Our target is bL21, a protein of the large subunit of the bacterial ribosome. The site is a set of strands and their adjoining loops, mixing hydrophobic and charged side chains.

Here is the target: MYAIIETGGKQYRVSPGDVVEVEKLPQEEGAPVTFDRVLLVADGEKVQVGNPFLPGVTVKGTLLGQIKGKKIIVFKYRAKTNYRRKKGHRQRLSRVRIESIEG

And here is the starting binder, 67 residues with two helices joined by a loop: ESELEKELEELEAQYDSLKRMLNAYERAEARGDIPPDNPGYLTKEDLEEAFRMMGRQIARAEEEAQQ

Predicted structure:
């Protein structure tokens, strides 16, 4: 059983027991998190799909920590010159343990 | 039978919604807006699997409606 949720303008496939890294959420460590923008729930052979969100379906989780994601290197090709155009950027993410899909 | 027809209409609406999601994902992919490799991030394969599952549900329901 899994769900597809939308948060921070991005979509995630989640199942109970998963730890996911989503766009930064405002909660503190250990706080409960509820995702109410659920696009889809799959349970065995059946799929329920929202238009765009399933009413009455939520995903519950626990915020584990606020983190920085992988460094994203923005790479632009330049003519043959001294190579010094690496740019580092790290996403602000929240680690969330998925507890349940409810609804 | 009226119940089966309603189920088919709902499944077809859900199929259309899923098709729109896949099309939007493909457009983002073509633009180079591939999401970061974060744990749990949605993949195209996840959407394609859901699409196949929905297709099987519809085919099964259509078969039942025609008996």
């Amino acid at each position: 059983m899994y769900a597809i949720i939308e948060t921070g303008g991005k979509q995630y496939r989640v199942s109970p027991g998963d730890v996911v890294e989503v766009e930064k959420l405002p909660q503190e460590e250990g706080a409960p998190v509820t995702f109410d923008r659920v696009l889809l729930v799959a349970d065995g052979e059946k799929v329920q799909v929202g238009n765009p969100f399933l009413p009455g379906v939520t995903v519950k989780g626990t915020l584990l920590g606020q983190i920085k994601g992988k460094k994203i290197i923005v790479f632009k090709y330049r003519a043959k010159t001294n190579y010094r155009r690496k740019k580092g950027h790290r996403q602000r993410l929240s680690r969330v343990r998925i507890e349940s899909i409810e609804g | 039978e009226s119940e089966l027809e309603k189920e088919l209409e709902e499944l077809e609406a859900q199929y259309d919604s899923l098709k729109r999601m896949l099309n939007a994902y493909e457009r983002a992919e073509a633009r180079g807006d591939i999401p970061p490799d974060n744990p749990g991030y949605l993949t195209k394969e996840d959407l394609e699997e859901a699409f196949r599952m929905m297709g099987r549900q519809i085919a099964r329901a259509e078969e039942e409606a025609q008996q």

Every structure and every verdict on binding here comes from computation, not from experiment. Each mutant is built on the best design so far, which we'll call the template. Substitutions are always in the binder, and the residues they touch belong to the target.

We begin with Tyr41→Leu and Arg60→Thr. Tyr41, in the loop, rests against target Lys10 and Tyr12, while Arg60, in the second helix, grazes Glu45. In the model, this mutant seems to bind about as strongly as the template, which we keep. Leucine retains both partners and threonine has none, suggesting that neither the ring nor the arginine is essential.

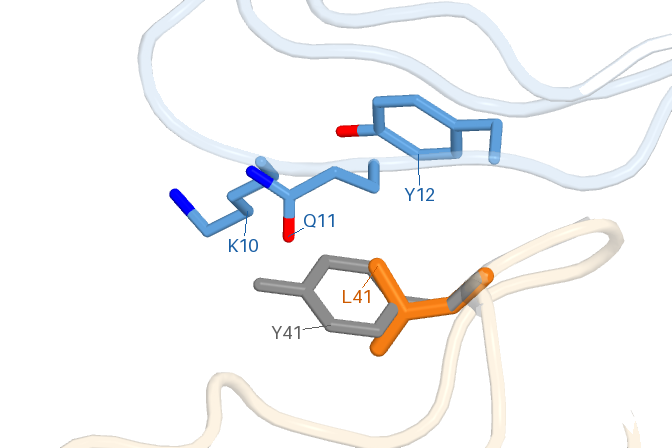
Tyr41→Leu, with the old side chain gray, the new one orange, and target Lys10, Gln11 and Tyr12 blue. In every panel, a dashed line is a polar contact in that particular model; the text counts only contacts that most of the models share.

Next come Asn38→Arg and Gln57→Met. The loop asparagine brushes target Glu21, Gln91 and Leu93. The glutamine, in the second helix, lies against Lys46 and Val47 and hydrogen-bonds to the latter's backbone. This form is predicted to grip far more tightly, and it becomes the template.

Arg38 forms a salt bridge with target Glu23, hydrogen-bonds to Tyr12 and Gln91, and lies along Tyr12, Glu21, Leu93 and the like-charged Lys10. Met57 keeps the packing without the hydrogen bond. Arginine's reach and charge plausibly help, though we can't separate the two substitutions.

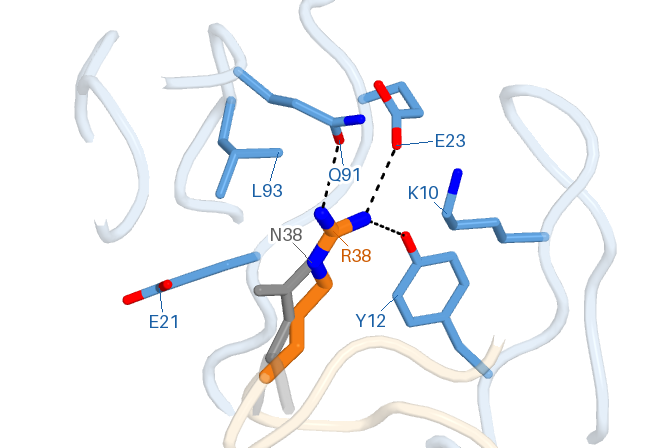
Asn38→Arg among target Lys10, Tyr12, Glu21, Glu23, Gln91 and Leu93.

Now take Pro39→Gly and Leu42→Phe, both in the loop. Pro39 pairs backbones with target Glu21, and Leu42 does so with Gln11 while touching Ile4. This binder is modelled to engage far less tightly than the template, and it has no reliable placement. Glycine may loosen the loop, or phenylalanine may crowd it.

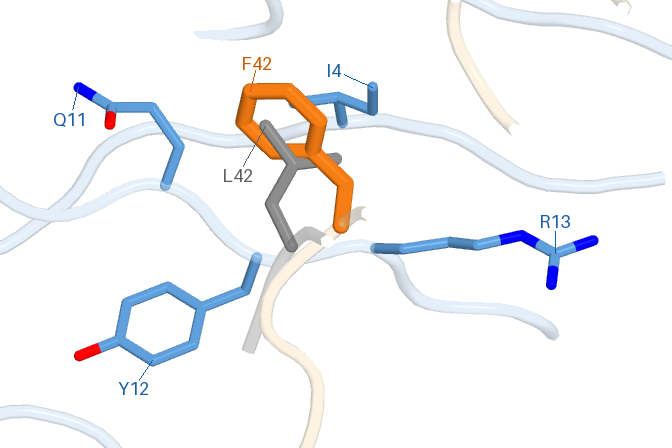
Leu42→Phe beside target Ile4, Gln11, Tyr12 and Arg13.

Consider Gly40→Ile with Leu47→Thr. The loop glycine makes a backbone hydrogen bond with target Arg13, and Leu47, in the second helix, skims Ile4. We'd expect binding to be much weaker than the template's. No dependable pose emerges; perhaps a branched side chain doesn't fit where glycine sits.

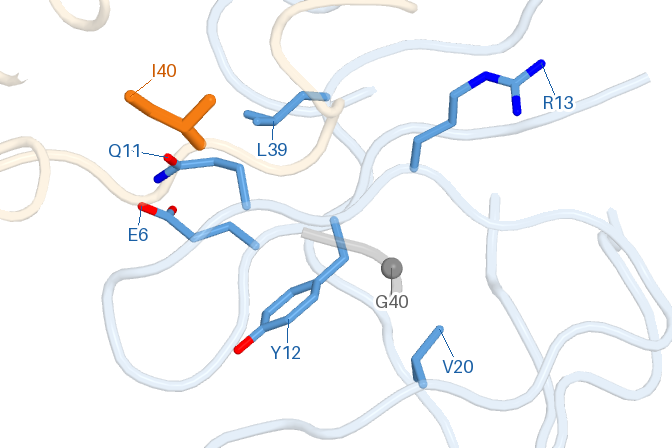
Gly40→Ile, laid onto the template's pose, near target Gln11, Tyr12, Arg13 and Val20.

In the first helix we try Leu18→Ile and Met21→Ala. Leu18 lightly touches target Leu40 and Val49, and Met21 leans on Leu39. The computed verdict is a large setback. Ile18 settles against Val49, but Ala21 has no steady partner, and several other contacts go, including binder Arg20's hydrogen bond to Asn51. Methionine's length may help seat this helix.

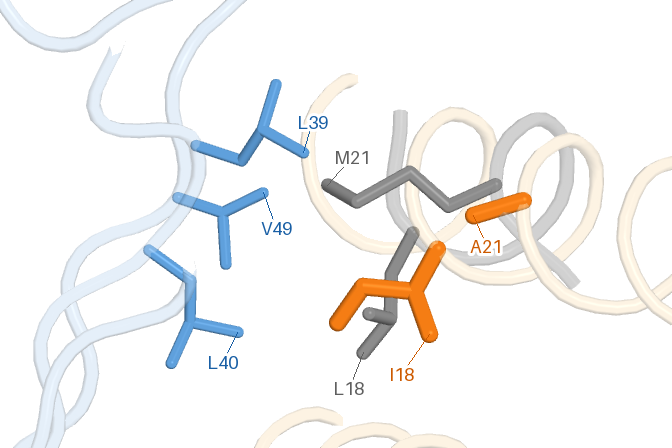
Leu18→Ile and Met21→Ala facing target Leu39, Leu40 and Val49.

Back in the loop, Arg38→Leu and Leu42→Ile replace the salt-bridge partner of target Glu23 and the residue covering Ile4 and Gln11. The predicted association is far weaker than in the template. Ile42 keeps its contacts and adds Tyr12 and Arg13. Leu38 still meets Lys10, Tyr12 and Glu21, but it can't make arginine's polar bonds, a likely cost.

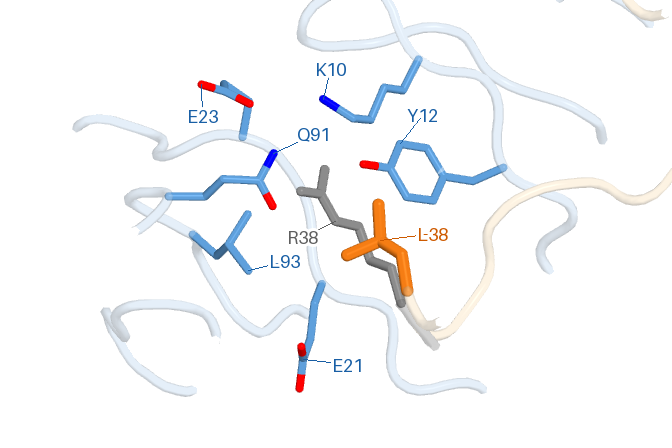
Arg38→Leu with target Tyr12, Glu21, Glu23 and Gln91.

Gly40→Ile returns, now with Met57→Arg. The glycine bonds to target Arg13's backbone, and the methionine lies on Lys46 and Val47. By prediction, this mutant seems to bind much less strongly than the template. Without a trustworthy pose, contacts can't say why, though both mutants carrying Ile40 fare alike.

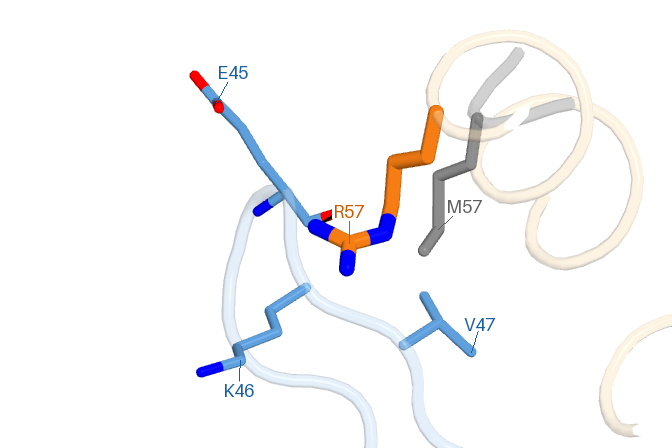
Met57→Arg near target Glu45, Lys46 and Val47.

What about Leu18→Met with Pro35→Phe? Leu18 just reaches target Leu40 and Val49, and the loop proline sits against Lys10. This form is computed to grip about as tightly, so the template stays. Met18 packs more fully, Phe35 adds Gln91, and binder Arg60 gains a salt bridge with Glu45. However, binder Arg38 loses its packing with Lys10 and Tyr12, so gains and losses may cancel.

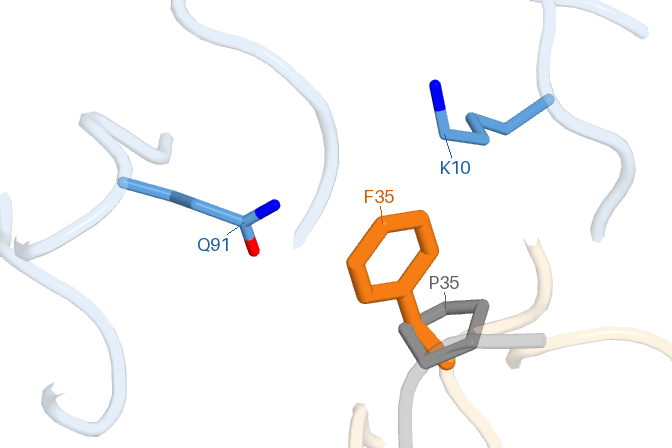
Pro35→Phe beside target Lys10 and Gln91.

We turn to Arg20→Lys and Met57→Ala. Arg20, in the first helix, hydrogen-bonds to target Asn51, while Met57 covers Lys46 and Val47. This binder is predicted to engage far less tightly than the template. Neither replacement holds a steady contact, probably because both have less reach.

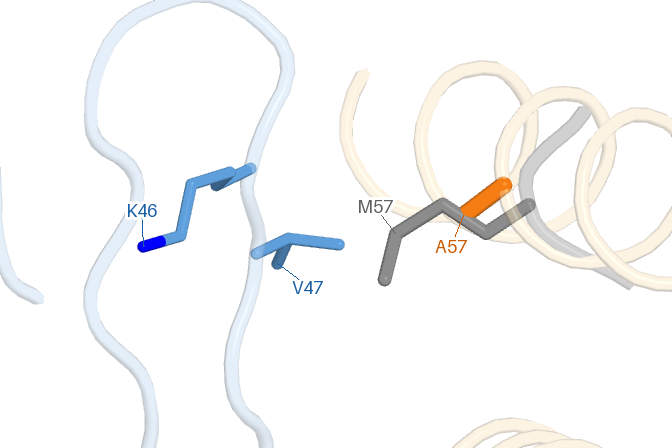
Met57→Ala opposite target Lys46 and Val47.

Then come Arg20→Trp and Tyr41→Asp, changing the partner of target Asn51 and the ring against Lys10 and Tyr12. We'd expect much weaker binding than the template's. Trp20 finds no lasting partner, Asp41 only grazes Tyr12, and binder Arg38 loses its hydrogen bond to Tyr12. A short, charged side chain may support the loop poorly.

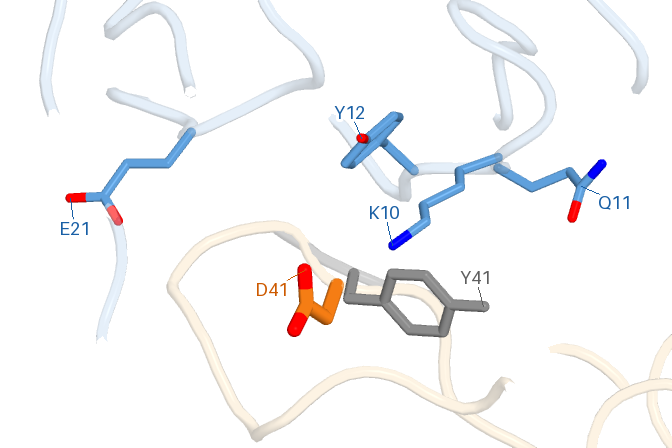
Tyr41→Asp with target Lys10, Gln11, Tyr12 and Glu21.

Tyr41→Ala replaces that same ring, alongside Glu49→Met, where the second helix brushes target Tyr2. In sum, the prediction is a major setback. Ala41 scarcely reaches Gln11 and Tyr12, Met49 has no stable contact, and binder Pro35 and Arg38 lose their packing with Lys10. Bulk at position 41 may help hold its neighbours in place.

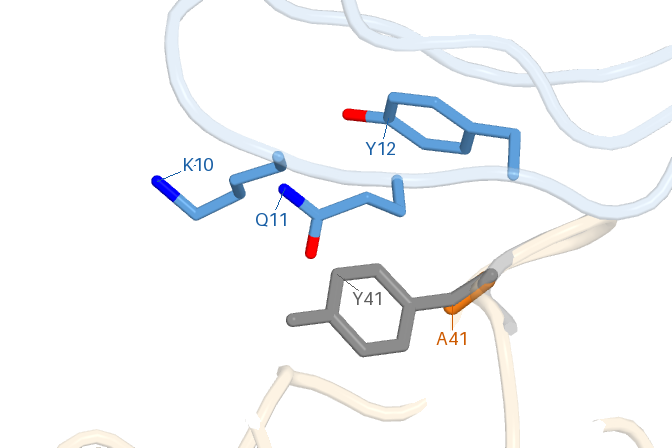
Tyr41→Ala beside target Lys10, Gln11 and Tyr12.

Now we pair Arg38→His with Tyr41→Val. Both old residues touch target Lys10 and Tyr12, and the arginine also bridges to Glu23. The modelled attachment is far weaker than in the template. His38 bonds to Glu21's backbone and touches Leu93, while Val41 keeps only Tyr12. These shorter side chains apparently can't span the same surface.

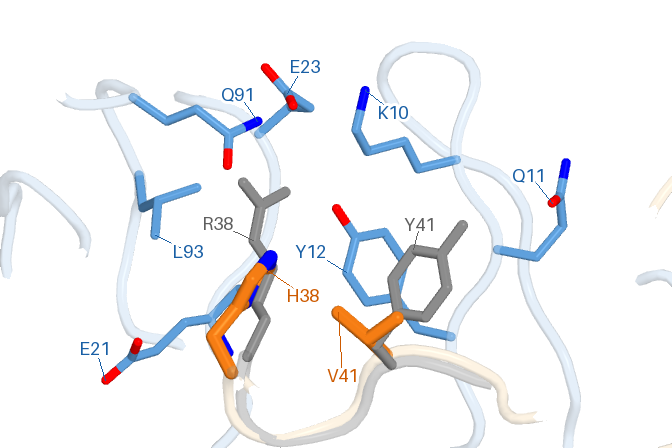
Arg38→His and Tyr41→Val among target Lys10, Tyr12, Glu21, Glu23 and Leu93.

Next are Gln14→Arg and Glu49→Asp. Gln14, in the first helix, rests on target Val49 and hydrogen-bonds to its backbone, and Glu49 skims Tyr2. In the model, this mutant seems to bind far less strongly than the template. Arg14 keeps the packing but loses the bond, and Asp49's new hydrogen bond to Tyr2 appears not to compensate.

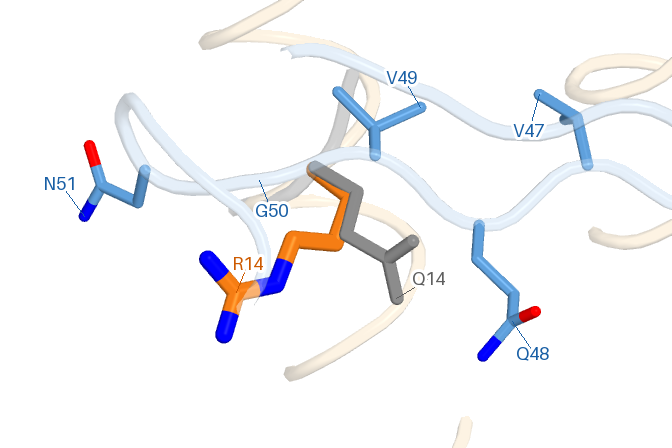
Gln14→Arg along target Val47 through Asn51.

Take Tyr41→Trp with Met57→Ala. The tyrosine contacts target Lys10 and Tyr12, and the methionine contacts Lys46 and Val47. This form is predicted to grip much less tightly, and its placement is uncertain. Tryptophan could be too large, or alanine too small.

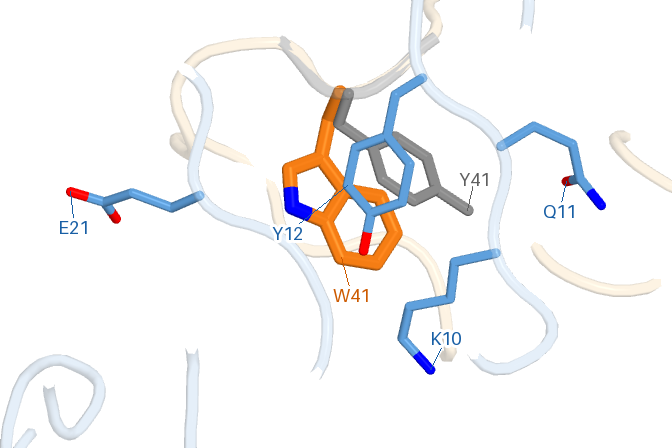
Tyr41→Trp near target Lys10, Gln11, Tyr12 and Glu21.

Consider Arg38→Lys and Met53→Phe. Arg38 bonds to target Tyr12, Glu23 and Gln91, while Met53, in the second helix, nestles among Tyr2, Ala42, Gly44, Glu45 and Val47. This binder is computed to engage far less tightly than the template, with no convincing pose. Lysine may lack arginine's hydrogen-bonding range, or a rigid ring may fit worse than flexible methionine.

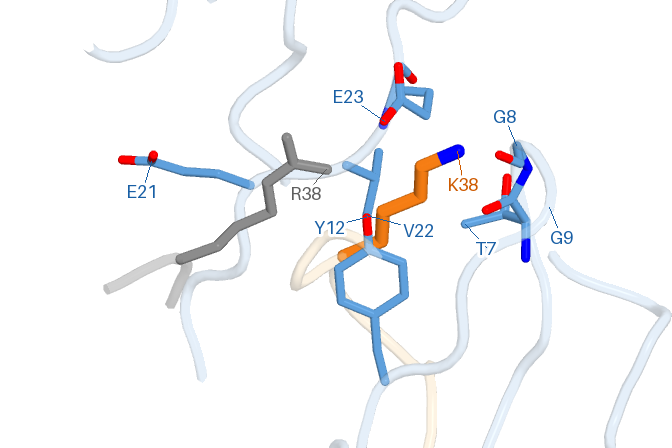
Arg38→Lys, laid onto the template's pose, near target Tyr12, Glu21 and Glu23.

Now we try Glu12→Leu and Met54→Leu. Glu12, in the first helix, has no steady partner, and Met54, in the second, touches target Val47. We'd expect stronger binding than the template's, and both substitutions are kept. Leu12 still has no partner and Leu54 still touches Val47, so the contacts don't explain the gain.

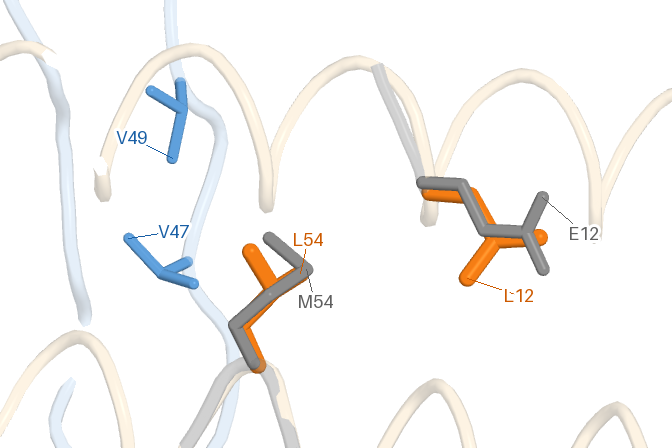
Met54→Leu and Glu12→Leu, with target Val47 and Val49.

That mutant is our best overall, carrying Glu12→Leu, Asn38→Arg, Met54→Leu and Gln57→Met. It is predicted to bind far better than the starting design, with a confidently modelled interface.

Here is its sequence: ESELEKELEELLAQYDSLKRMLNAYERAEARGDIPPDRPGYLTKEDLEEAFRMLGRMIARAEEEAQQ

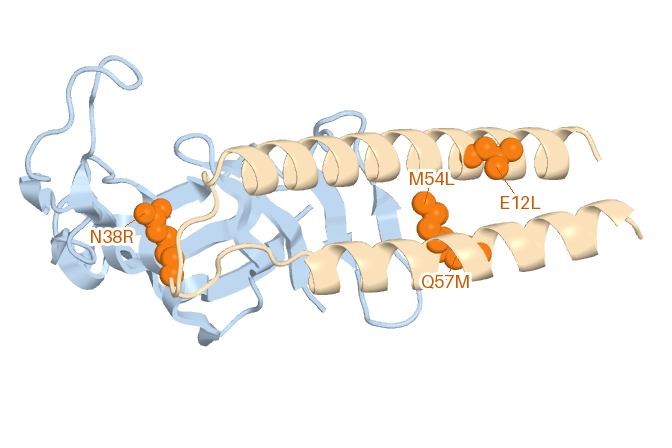
The final complex, with the target pale blue, the binder pale orange, and side chains that differ from the start as orange spheres.

So what does this target want? Substitutions come in pairs here, so single-position lessons are inferences. The predictions favor a binder loop whose Pro39, Gly40 and Leu42 pair backbones with target Glu21, Arg13 and Gln11. They favor arginine at 38, reaching Tyr12, Glu23 and Gln91, and tyrosine or leucine at 41. Binder Asp37 and Asp46, never varied, add salt bridges to Lys70 and Arg13.

On the second helix, the predictions favor hydrophobic Met53, Leu54 and Met57 around target Val47. On the first, they favor Met21 against target Leu39, with polar Gln14, Ser17 and Arg20 hydrogen-bonding to Val49, Gly50 and Asn51. They argue against a branched residue at 40, a small or charged one at 41, trimming 21 or 57 to alanine, and replacing Gln14, Arg20 or Arg38, even where the charge is preserved.